The starting design, a 124-residue nanobody, sat against a DUF2922 domain-containing protein from Marinilactibacillus, using all three CDR loops and part of its framework. All structures and effects on binding described here were computed, and none was tested by experiment.

Target: MSTTLELRFKTGEGKSKTLGISQPVMGLDSEVVEAAMQKVVDQNMFEKEGVNLFESIKGARYVTRTVDELFETE

Starting design: QVQLVESGGGLVQAGGSLRLSCAASERTSISAIMGWFRQAPGKEREFVAAIFWSDGETDYADSVKGRFTISRDNNKNTISLQMNSLKPEDTAVYYCAALRFVLSSGKLYPPNHWGQGTQVTVSS

Co-folded model of the target and the binder:
């Protein structure tokens, strides 16, 4: 079982970009996550050819992947 | 107290290759994105390449596509930039950059981190 915290942003062109955090602390308050994302937006560190990669906040979510193996060879 | 340490810069003839490396010294935080920027004398710092940590997605400036390759080593929290077919126009100080997160105890440390830079000089 693996969980990723997905921080979802809109670019300066209105497209989606996601910052994934592996093995995140679980149970983070939405306010704490949103404040962190707002700092990423405000800092605007990653601008490519005039387009901010992290222009505005779209959302955040935990995504958990589970594998139930039926069989495996080797 | 995160430090980004670049290495691998130097002098090379046009058409040559160099490989830059960048390692984060601190291991309790997680890089969400790492990348490379460069700044030539008298010019603004410009984006070169980035790699998204969770899925390995990459992004490149148009001027370096097909010549430069960014890669990561998840186990060492390290990125590399393979620079092939170098041109005099690639001469610059190359900076490693990262957005790193420590999401513990309800606190967040989203520090913008820049390395000290490493000089790449391409002679004609």
């Amino acid at each position: 079982m693996s969980t990723t915290l997905e921080l979802r942003f809109k670019t300066g062109e209105g497209k989606s970009k996601t910052l994934g955090i592996s093995q995140p602390v679980m149970g983070l308050d939405s306010e704490v996550v949103e404040a962190a994302m707002q700092k990423v937006v405000d800092q605007n560190m990653f601008e490519k050819e005039g387009v901010n990669l992290f222009e505005s906040i779209k959302g955040a979510r935990y995504v958990t992947r589970t594998v139930d193996e039926l069989f495996e060879t080797e | 107290q995160v430090q980004l340490v670049e290495s691998g810069g130097g002098l090379v003839q046009a058409g040559g290759s160099l490989r830059l490396s960048c390692a984060a010294s601190e291991r309790t935080s997680i890089s969400a994105i790492m990348g490379w920027f460069r700044q030539a004398p008298g010019k603004e710092r410009e984006f070169v390449a980035a790699i998204f940590w969770s899925d390995g997605e990459t992004d490149y400036a148009d001027s370096v596509k097909g010549r430069f390759t960014i890669s990561r080593d998840n186990n060492k929290n390290t990125i590399s930039l393979q620079m092939n077919s170098l041109k005099p126009e690639d001469t610059a100080v190359y900076y490693c950059a990262a957005l790193r997160f420590v999401l513990s105890s309800g606190k967040l440390y989203p520090p913008n981190h820049w390395g000290q830079g490493t000089q790449v000089t391409v002679s004609s």

Residues are numbered sequentially along each chain, not by an antibody scheme. The binder's I33, F37, A50 and L99 gathered around target F46, while its CDR3 residues F101 and L103 lay against target I21. In CDR2, E57 and D59 formed salt bridges with target K17 and K48, respectively. Each step below made replacements in the incumbent, the best design up to that point.

The first step was I33→L/L103→M. In CDR1, I33 had touched target L19, F46 and F54, and L103 had touched target I21 and L28. When the pair was introduced, predicted binding improved, and the variant became the incumbent. L33 kept the same partners, while M103 exchanged target L28 for P24 and V25. Flexible methionine may have fitted this nonpolar edge better, though neither replacement was tried alone.

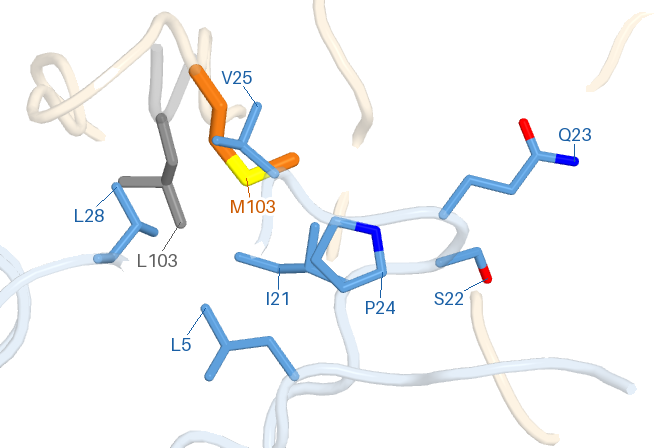
L103→M near target I21, P24, V25 and L28, with the old side chain gray, the new one orange and target residues blue. Each close-up shows one of several predicted models, with close polar atoms joined by dashes; the text follows the consensus of the predictions, so the two can differ.

Next came G35→S/L99→P/K107→H/L108→H. G35 had grazed target F46, and K107 target L28 and V32. L99 had rested on target F46 and F54, and L108 on the helical V33 and A36. The variant was predicted to perform far worse than the incumbent. No reliable pose emerged. Proline may have distorted the base of CDR3, and histidine is a polar substitute for leucine, but the blame could not be apportioned.

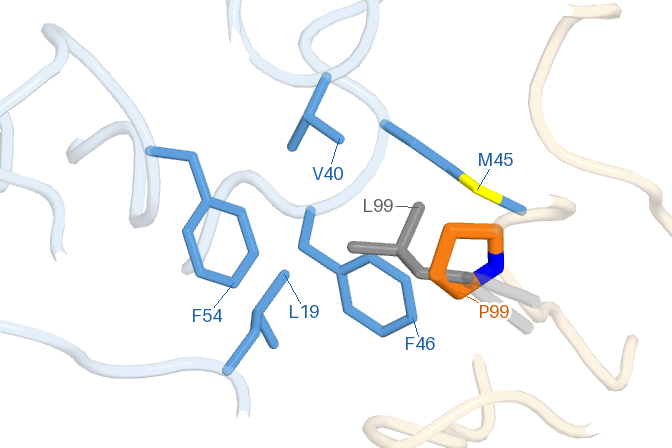
L99→P, laid onto the earlier design's pose, near target V40, M45, F46 and F54.

In F52→Y/S54→R/D59→G/G106→A, the outgoing F52 had contacted target K17 and L19, S54 had met target G20, and D59 had paired with target K48. G106 had only brushed target L28 and V32. Carrying these replacements, the binder was severely impaired in modeled binding. It could not be placed with confidence. Removing an acid and adding arginine plausibly disfavored a surface bearing two lysines.

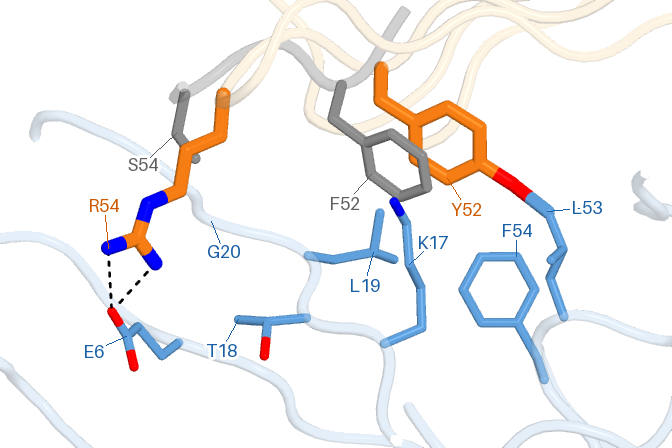
F52→Y and S54→R near target K17, T18, L19 and G20.

The step G35→D/M103→L altered the glycine beside target F46 and the methionine on target I21, P24 and V25. With it, predicted binding declined sharply, and the pose was again uncertain. Leucine at 103 had been accommodated in the starting design, so suspicion fell on aspartate, whose charge would be costly to bury beside an aromatic ring.

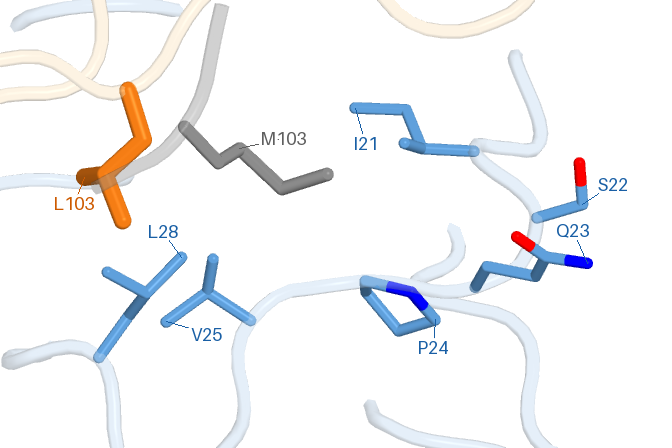
M103→L near target I21, P24, V25 and L28.

F101→L/N112→F changed two CDR3 residues. F101 had spanned target L7, L19, I21 and V40, while N112 had hydrogen-bonded to target Q43 and touched M45. In the model, the variant performed far worse than the incumbent, with no dependable pose. Leucine may have been too small to link the target's strands and helix as the ring had, although the other replacement could also have contributed.

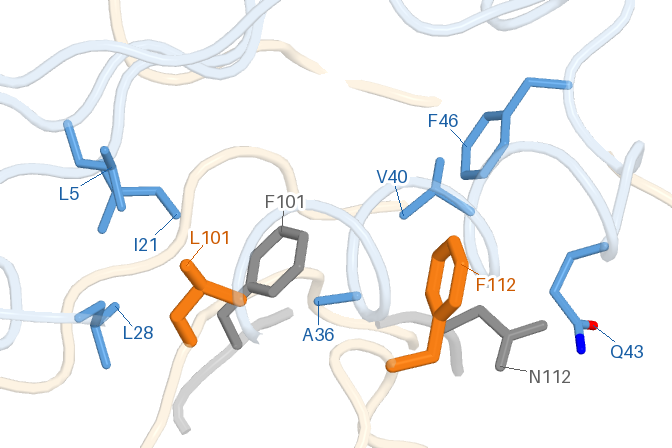
F101→L and N112→F near target I21, A36, V40, Q43 and F46.

A98→E/S104→T concerned lighter contacts, those of A98 with target M45 and F46 and of S104 with target V25 and L28. The resulting binder was greatly impaired in predicted binding. E98 found no steady partner, and T104 still skimmed V25. The contacts explained little, though a charge at the base of CDR3 might have unsettled the loop.

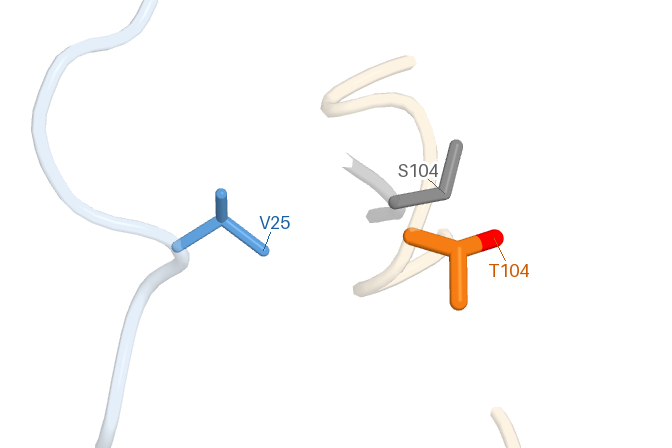
S104→T beside target V25.

The next step, E57→L/L108→M, replaced the acid paired with target K17 and the leucine on target V33 and A36. Predicted binding held about steady, and the incumbent stayed. L57 had no lasting contact, whereas M108 reached additionally to target L5, L7 and L28. Either the extra packing offset the lost salt bridge, or neither mattered much.

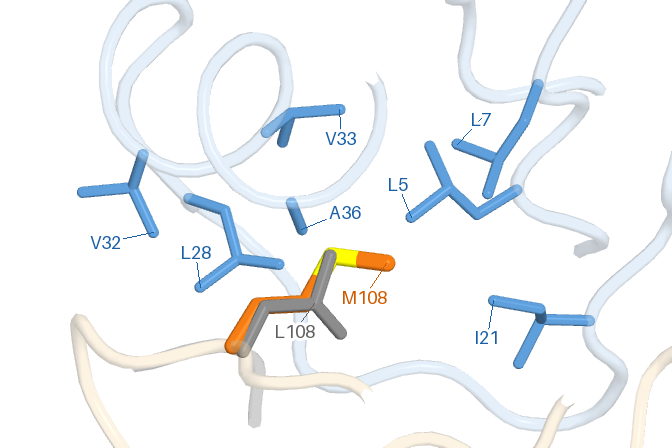
L108→M among target L5, L7, L28, V33 and A36.

Before S54→Y/D59→H/S104→I/N112→F, S54 had lain on target G20, D59 had paired with target K48, S104 had grazed target V25 and L28, and N112 had bonded to target Q43. The variant was computed to perform far worse than the incumbent. New contacts did form: Y54 spread over the target strand and hydrogen-bonded to E6, H59 bonded to target K17, and F112 met target Q43, M45 and F46. I104 found no steady partner, however, and the K48 salt bridge, the Q43 hydrogen bond and the contact of binder L33 with target L19 disappeared. Those losses may have outweighed the gains.

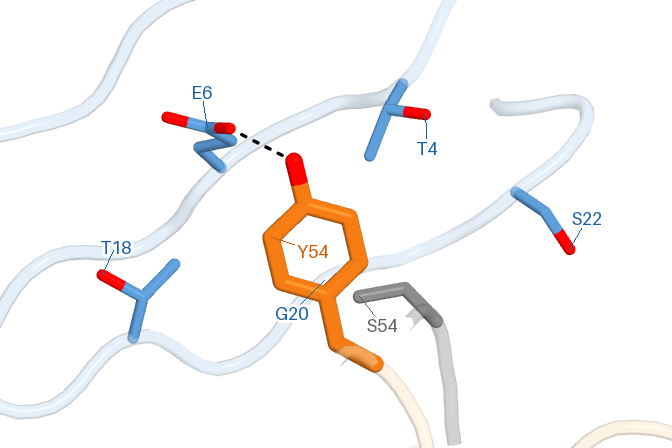
S54→Y near target T4, E6, T18 and G20.

S54→N/P111→I changed the serine on target G20 and a CDR3 proline on target V40. Carrying both, the binder was improved in predicted binding and became the incumbent. N54 stayed on G20, and I111 made no steady contact. Elsewhere, binder D59 gained a salt bridge to target K17, F47 reached target F46, and L108 reached target I21, although binder I30 and Y60 lost contacts. The benefit was probably indirect, perhaps a small reseating of the loops.

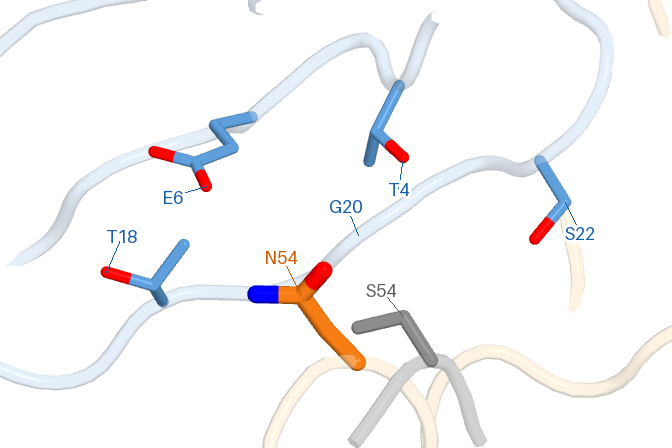
S54→N near target T18, G20 and S22.

Then came L33→I/M103→F/S105→G/N112→P. L33 had touched target L19, F46 and F54, and M103 target I21, P24 and V25. S105 had lacked a steady partner, and N112 had bonded to target Q43 and touched M45. When these were introduced, modeled binding improved, giving a new incumbent. I33 kept the same partners, F103 settled on target V25 and L28, G105 remained free, and P112 retained M45 without the hydrogen bond. Binder A50 and L99 gained target F46 and M45, respectively. Glycine and proline may have helped CDR3 adopt a suitable shape, but no replacement could be credited individually.

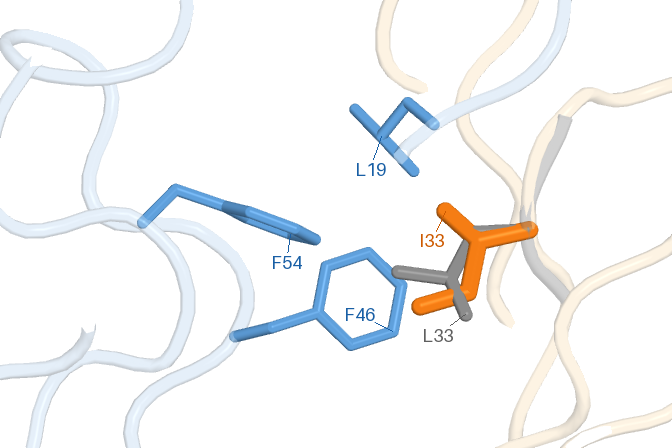
L33→I against target L19, F46 and F54.

In A32→M/E57→T/G106→I/L108→N, the binder's A32 had touched target L19, E57 had paired with target K17, G106 had grazed target V32, and L108 had rested on target A36. The variant was predicted to perform far worse than the incumbent. M32 added target I21, but T57 and I106 had no steady partners, and N108 moved to V32. Binder P110 also lost its backbone hydrogen bond to target Q43. A polar amide on the nonpolar helix face, or a branched residue in place of glycine, may have displaced CDR3.

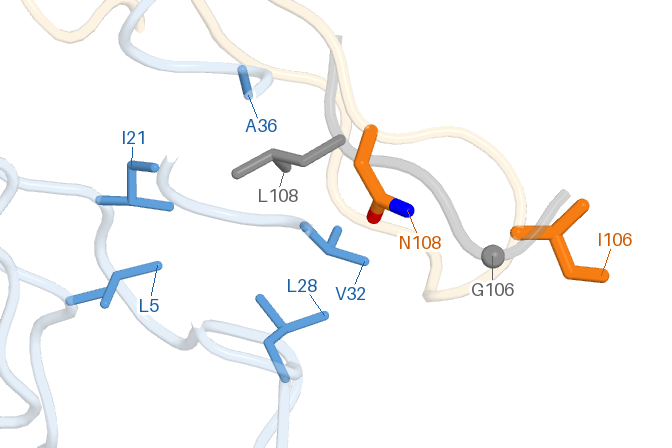
L108→N and G106→I near target L28, V32 and A36.

G35→L/P110→Y replaced the glycine near target F46 and a proline that had lain along target A36, K39, V40 and Q43. The binder carrying them was heavily impaired in computed binding. L35 reached F46, but the pose shifted, and binder I33 and F47 lost that ring. Y110 gave up A36 and the backbone bond to Q43. Leucine probably crowded the space that F46 had occupied.

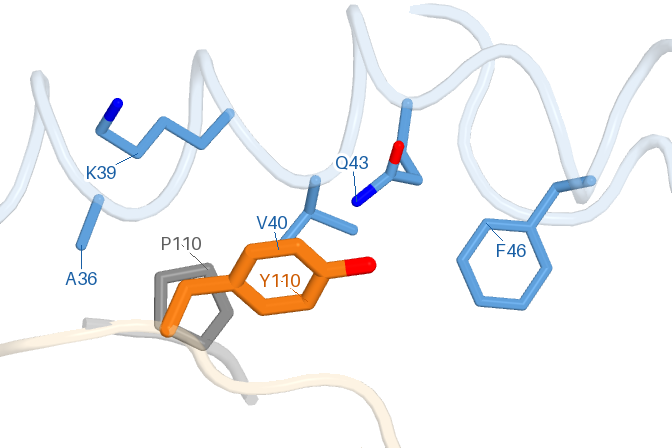
P110→Y near target A36, K39, V40 and Q43.

Ahead of A32→L/D59→E/A98→V/H113→V, binder A32 had touched target L19, D59 had bridged target K17 and K48, and A98 and H113 had skimmed target M45. With these replacements, predicted binding declined. E59 kept both salt bridges and added target L53, L32 added target I21, and both valines remained marginal. Binder F101 lost target L19, perhaps because the larger L32 competed for the same surface.

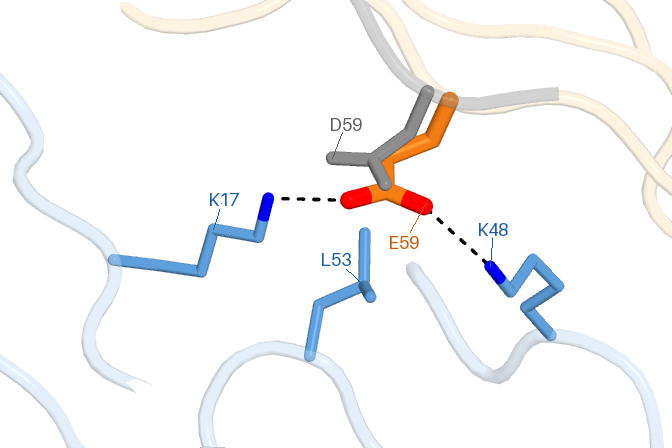
D59→E near target K17, K48 and L53.

L108→V/P110→Y revisited the leucine on target A36 and the proline bonded through its backbone to target Q43. In the model, this variant performed worse than the incumbent. V108 touched target L28, V32 and A36, while Y110 again lacked A36 and the hydrogen bond. The repeated loss suggested that compact proline suited the helix better. The milder decline than with G35→L/P110→Y also fitted a separate cost for leucine at 35.

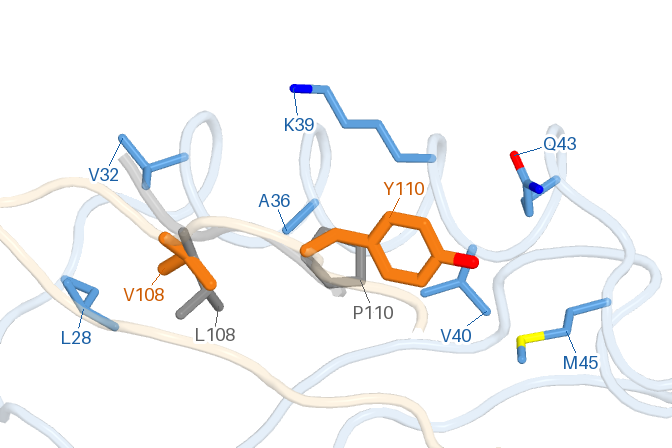
P110→Y and L108→V near target V32, A36, V40 and Q43.

In F52→I/K107→L, the outgoing ring had covered target K17, T18, L19 and F54, and the lysine had brushed target V32. Carrying the pair, the binder was essentially unchanged in predicted binding, and the incumbent was retained. I52 kept only K17 and L19, while L107 packed against V32. An aromatic ring at 52 thus seemed dispensable, although the new leucine may have compensated.

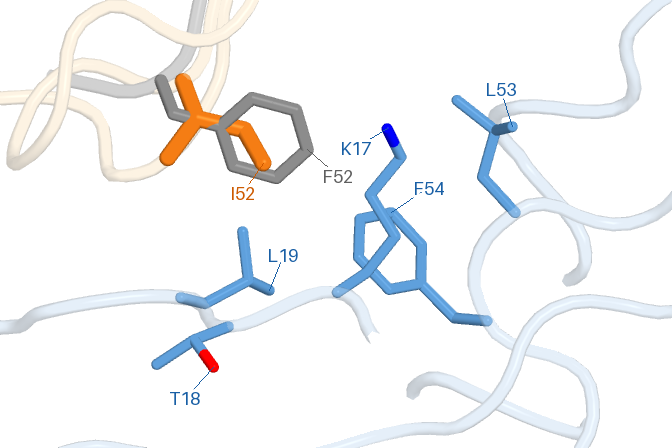
F52→I near target K17, T18, L19 and F54.

G35→L/L108→E again changed the residues beside target F46 and A36. When it was introduced, predicted binding fell steeply. L35 met F46 while binder F47 and A50 lost it, and E108 merely grazed target V32 and A36. Crowding at one site and a carboxylate on nonpolar surface at the other were both plausible causes.

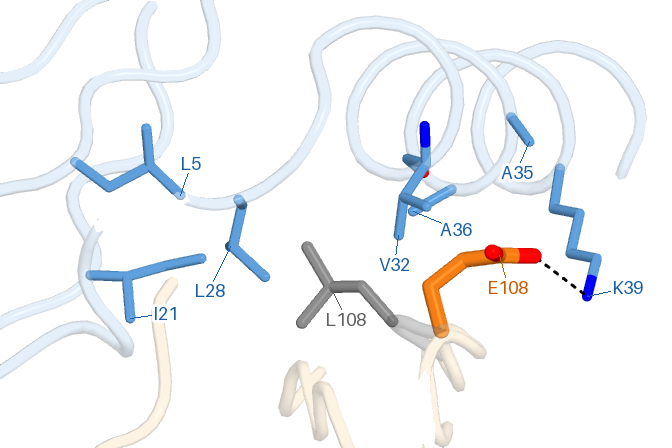
L108→E near target L28, V32, A36 and K39.

I33→L/E57→S/Y109→V/P112→R altered the isoleucine on target L19, F46 and F54, the acid paired with target K17, a tyrosine skimming target K39, and the proline on target M45. The variant was predicted to perform worse than the incumbent. L33 kept its partners, S57 and V109 had no steady ones, and R112 touched Q43 and M45, while binder L99 lost M45. Since leucine at 33 had been tolerated earlier, the lost salt bridge or a looser CDR3 seemed likelier causes.

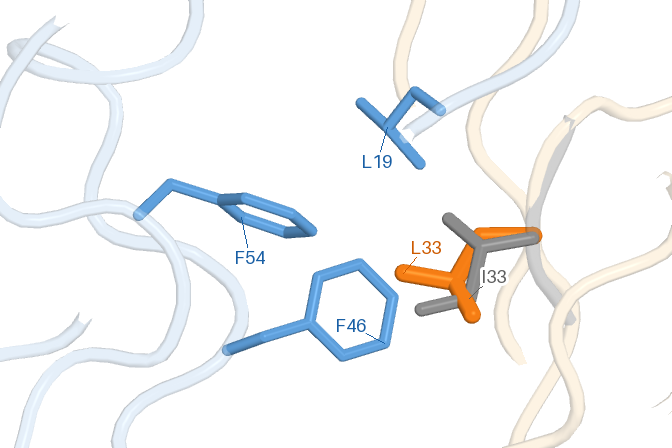
I33→L against target L19, F46 and F54.

The best design overall therefore came from the L33→I/M103→F/S105→G/N112→P step. It differed from the start by S54→N/L103→F/S105→G/P111→I/N112→P and was predicted to bind far better, with a confidently modeled interface.

Final design: QVQLVESGGGLVQAGGSLRLSCAASERTSISAIMGWFRQAPGKEREFVAAIFWNDGETDYADSVKGRFTISRDNNKNTISLQMNSLKPEDTAVYYCAALRFVFSGGKLYPIPHWGQGTQVTVSS

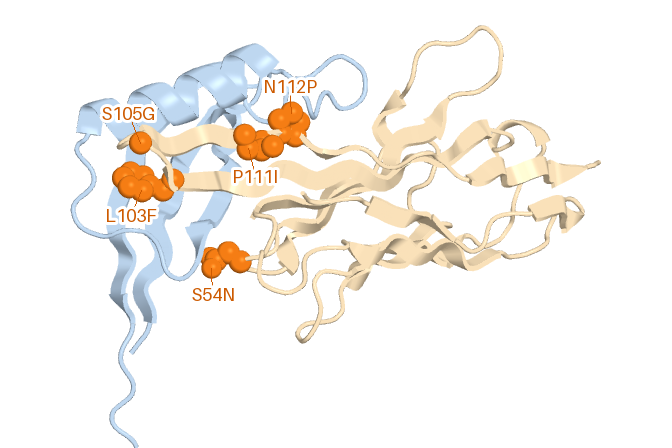
The final complex, with the target pale blue, the binder pale orange and side chains that differ from the start as orange spheres.

The predictions favored a mainly nonpolar binding surface with acids at one edge. Target F46 was best enclosed by binder I33, F37, F47 and A50, with leucine also accepted at 33 and glycine left at 35. Target L7, L19, I21 and V40 suited phenylalanine at binder position 101, and target V25 and L28 suited a large nonpolar residue at 103. The target helix favored leucine or methionine at 108 and proline at 110, with its backbone bond to Q43, while binder L99, P112 and W114 covered target M45. In CDR2, the models favored a hydrophobic residue at 52, a small polar one at 54 and aspartate at 59 between target K17 and K48; E57 appeared less essential.

Although these replacements were always tried in combination, the predictions argued against any side chain at 35, enlargement at 32 or 98, polar or charged residues at 108, tyrosine at 110 and loss of the acid at 59. Added contacts seldom made up for disturbing those already in place.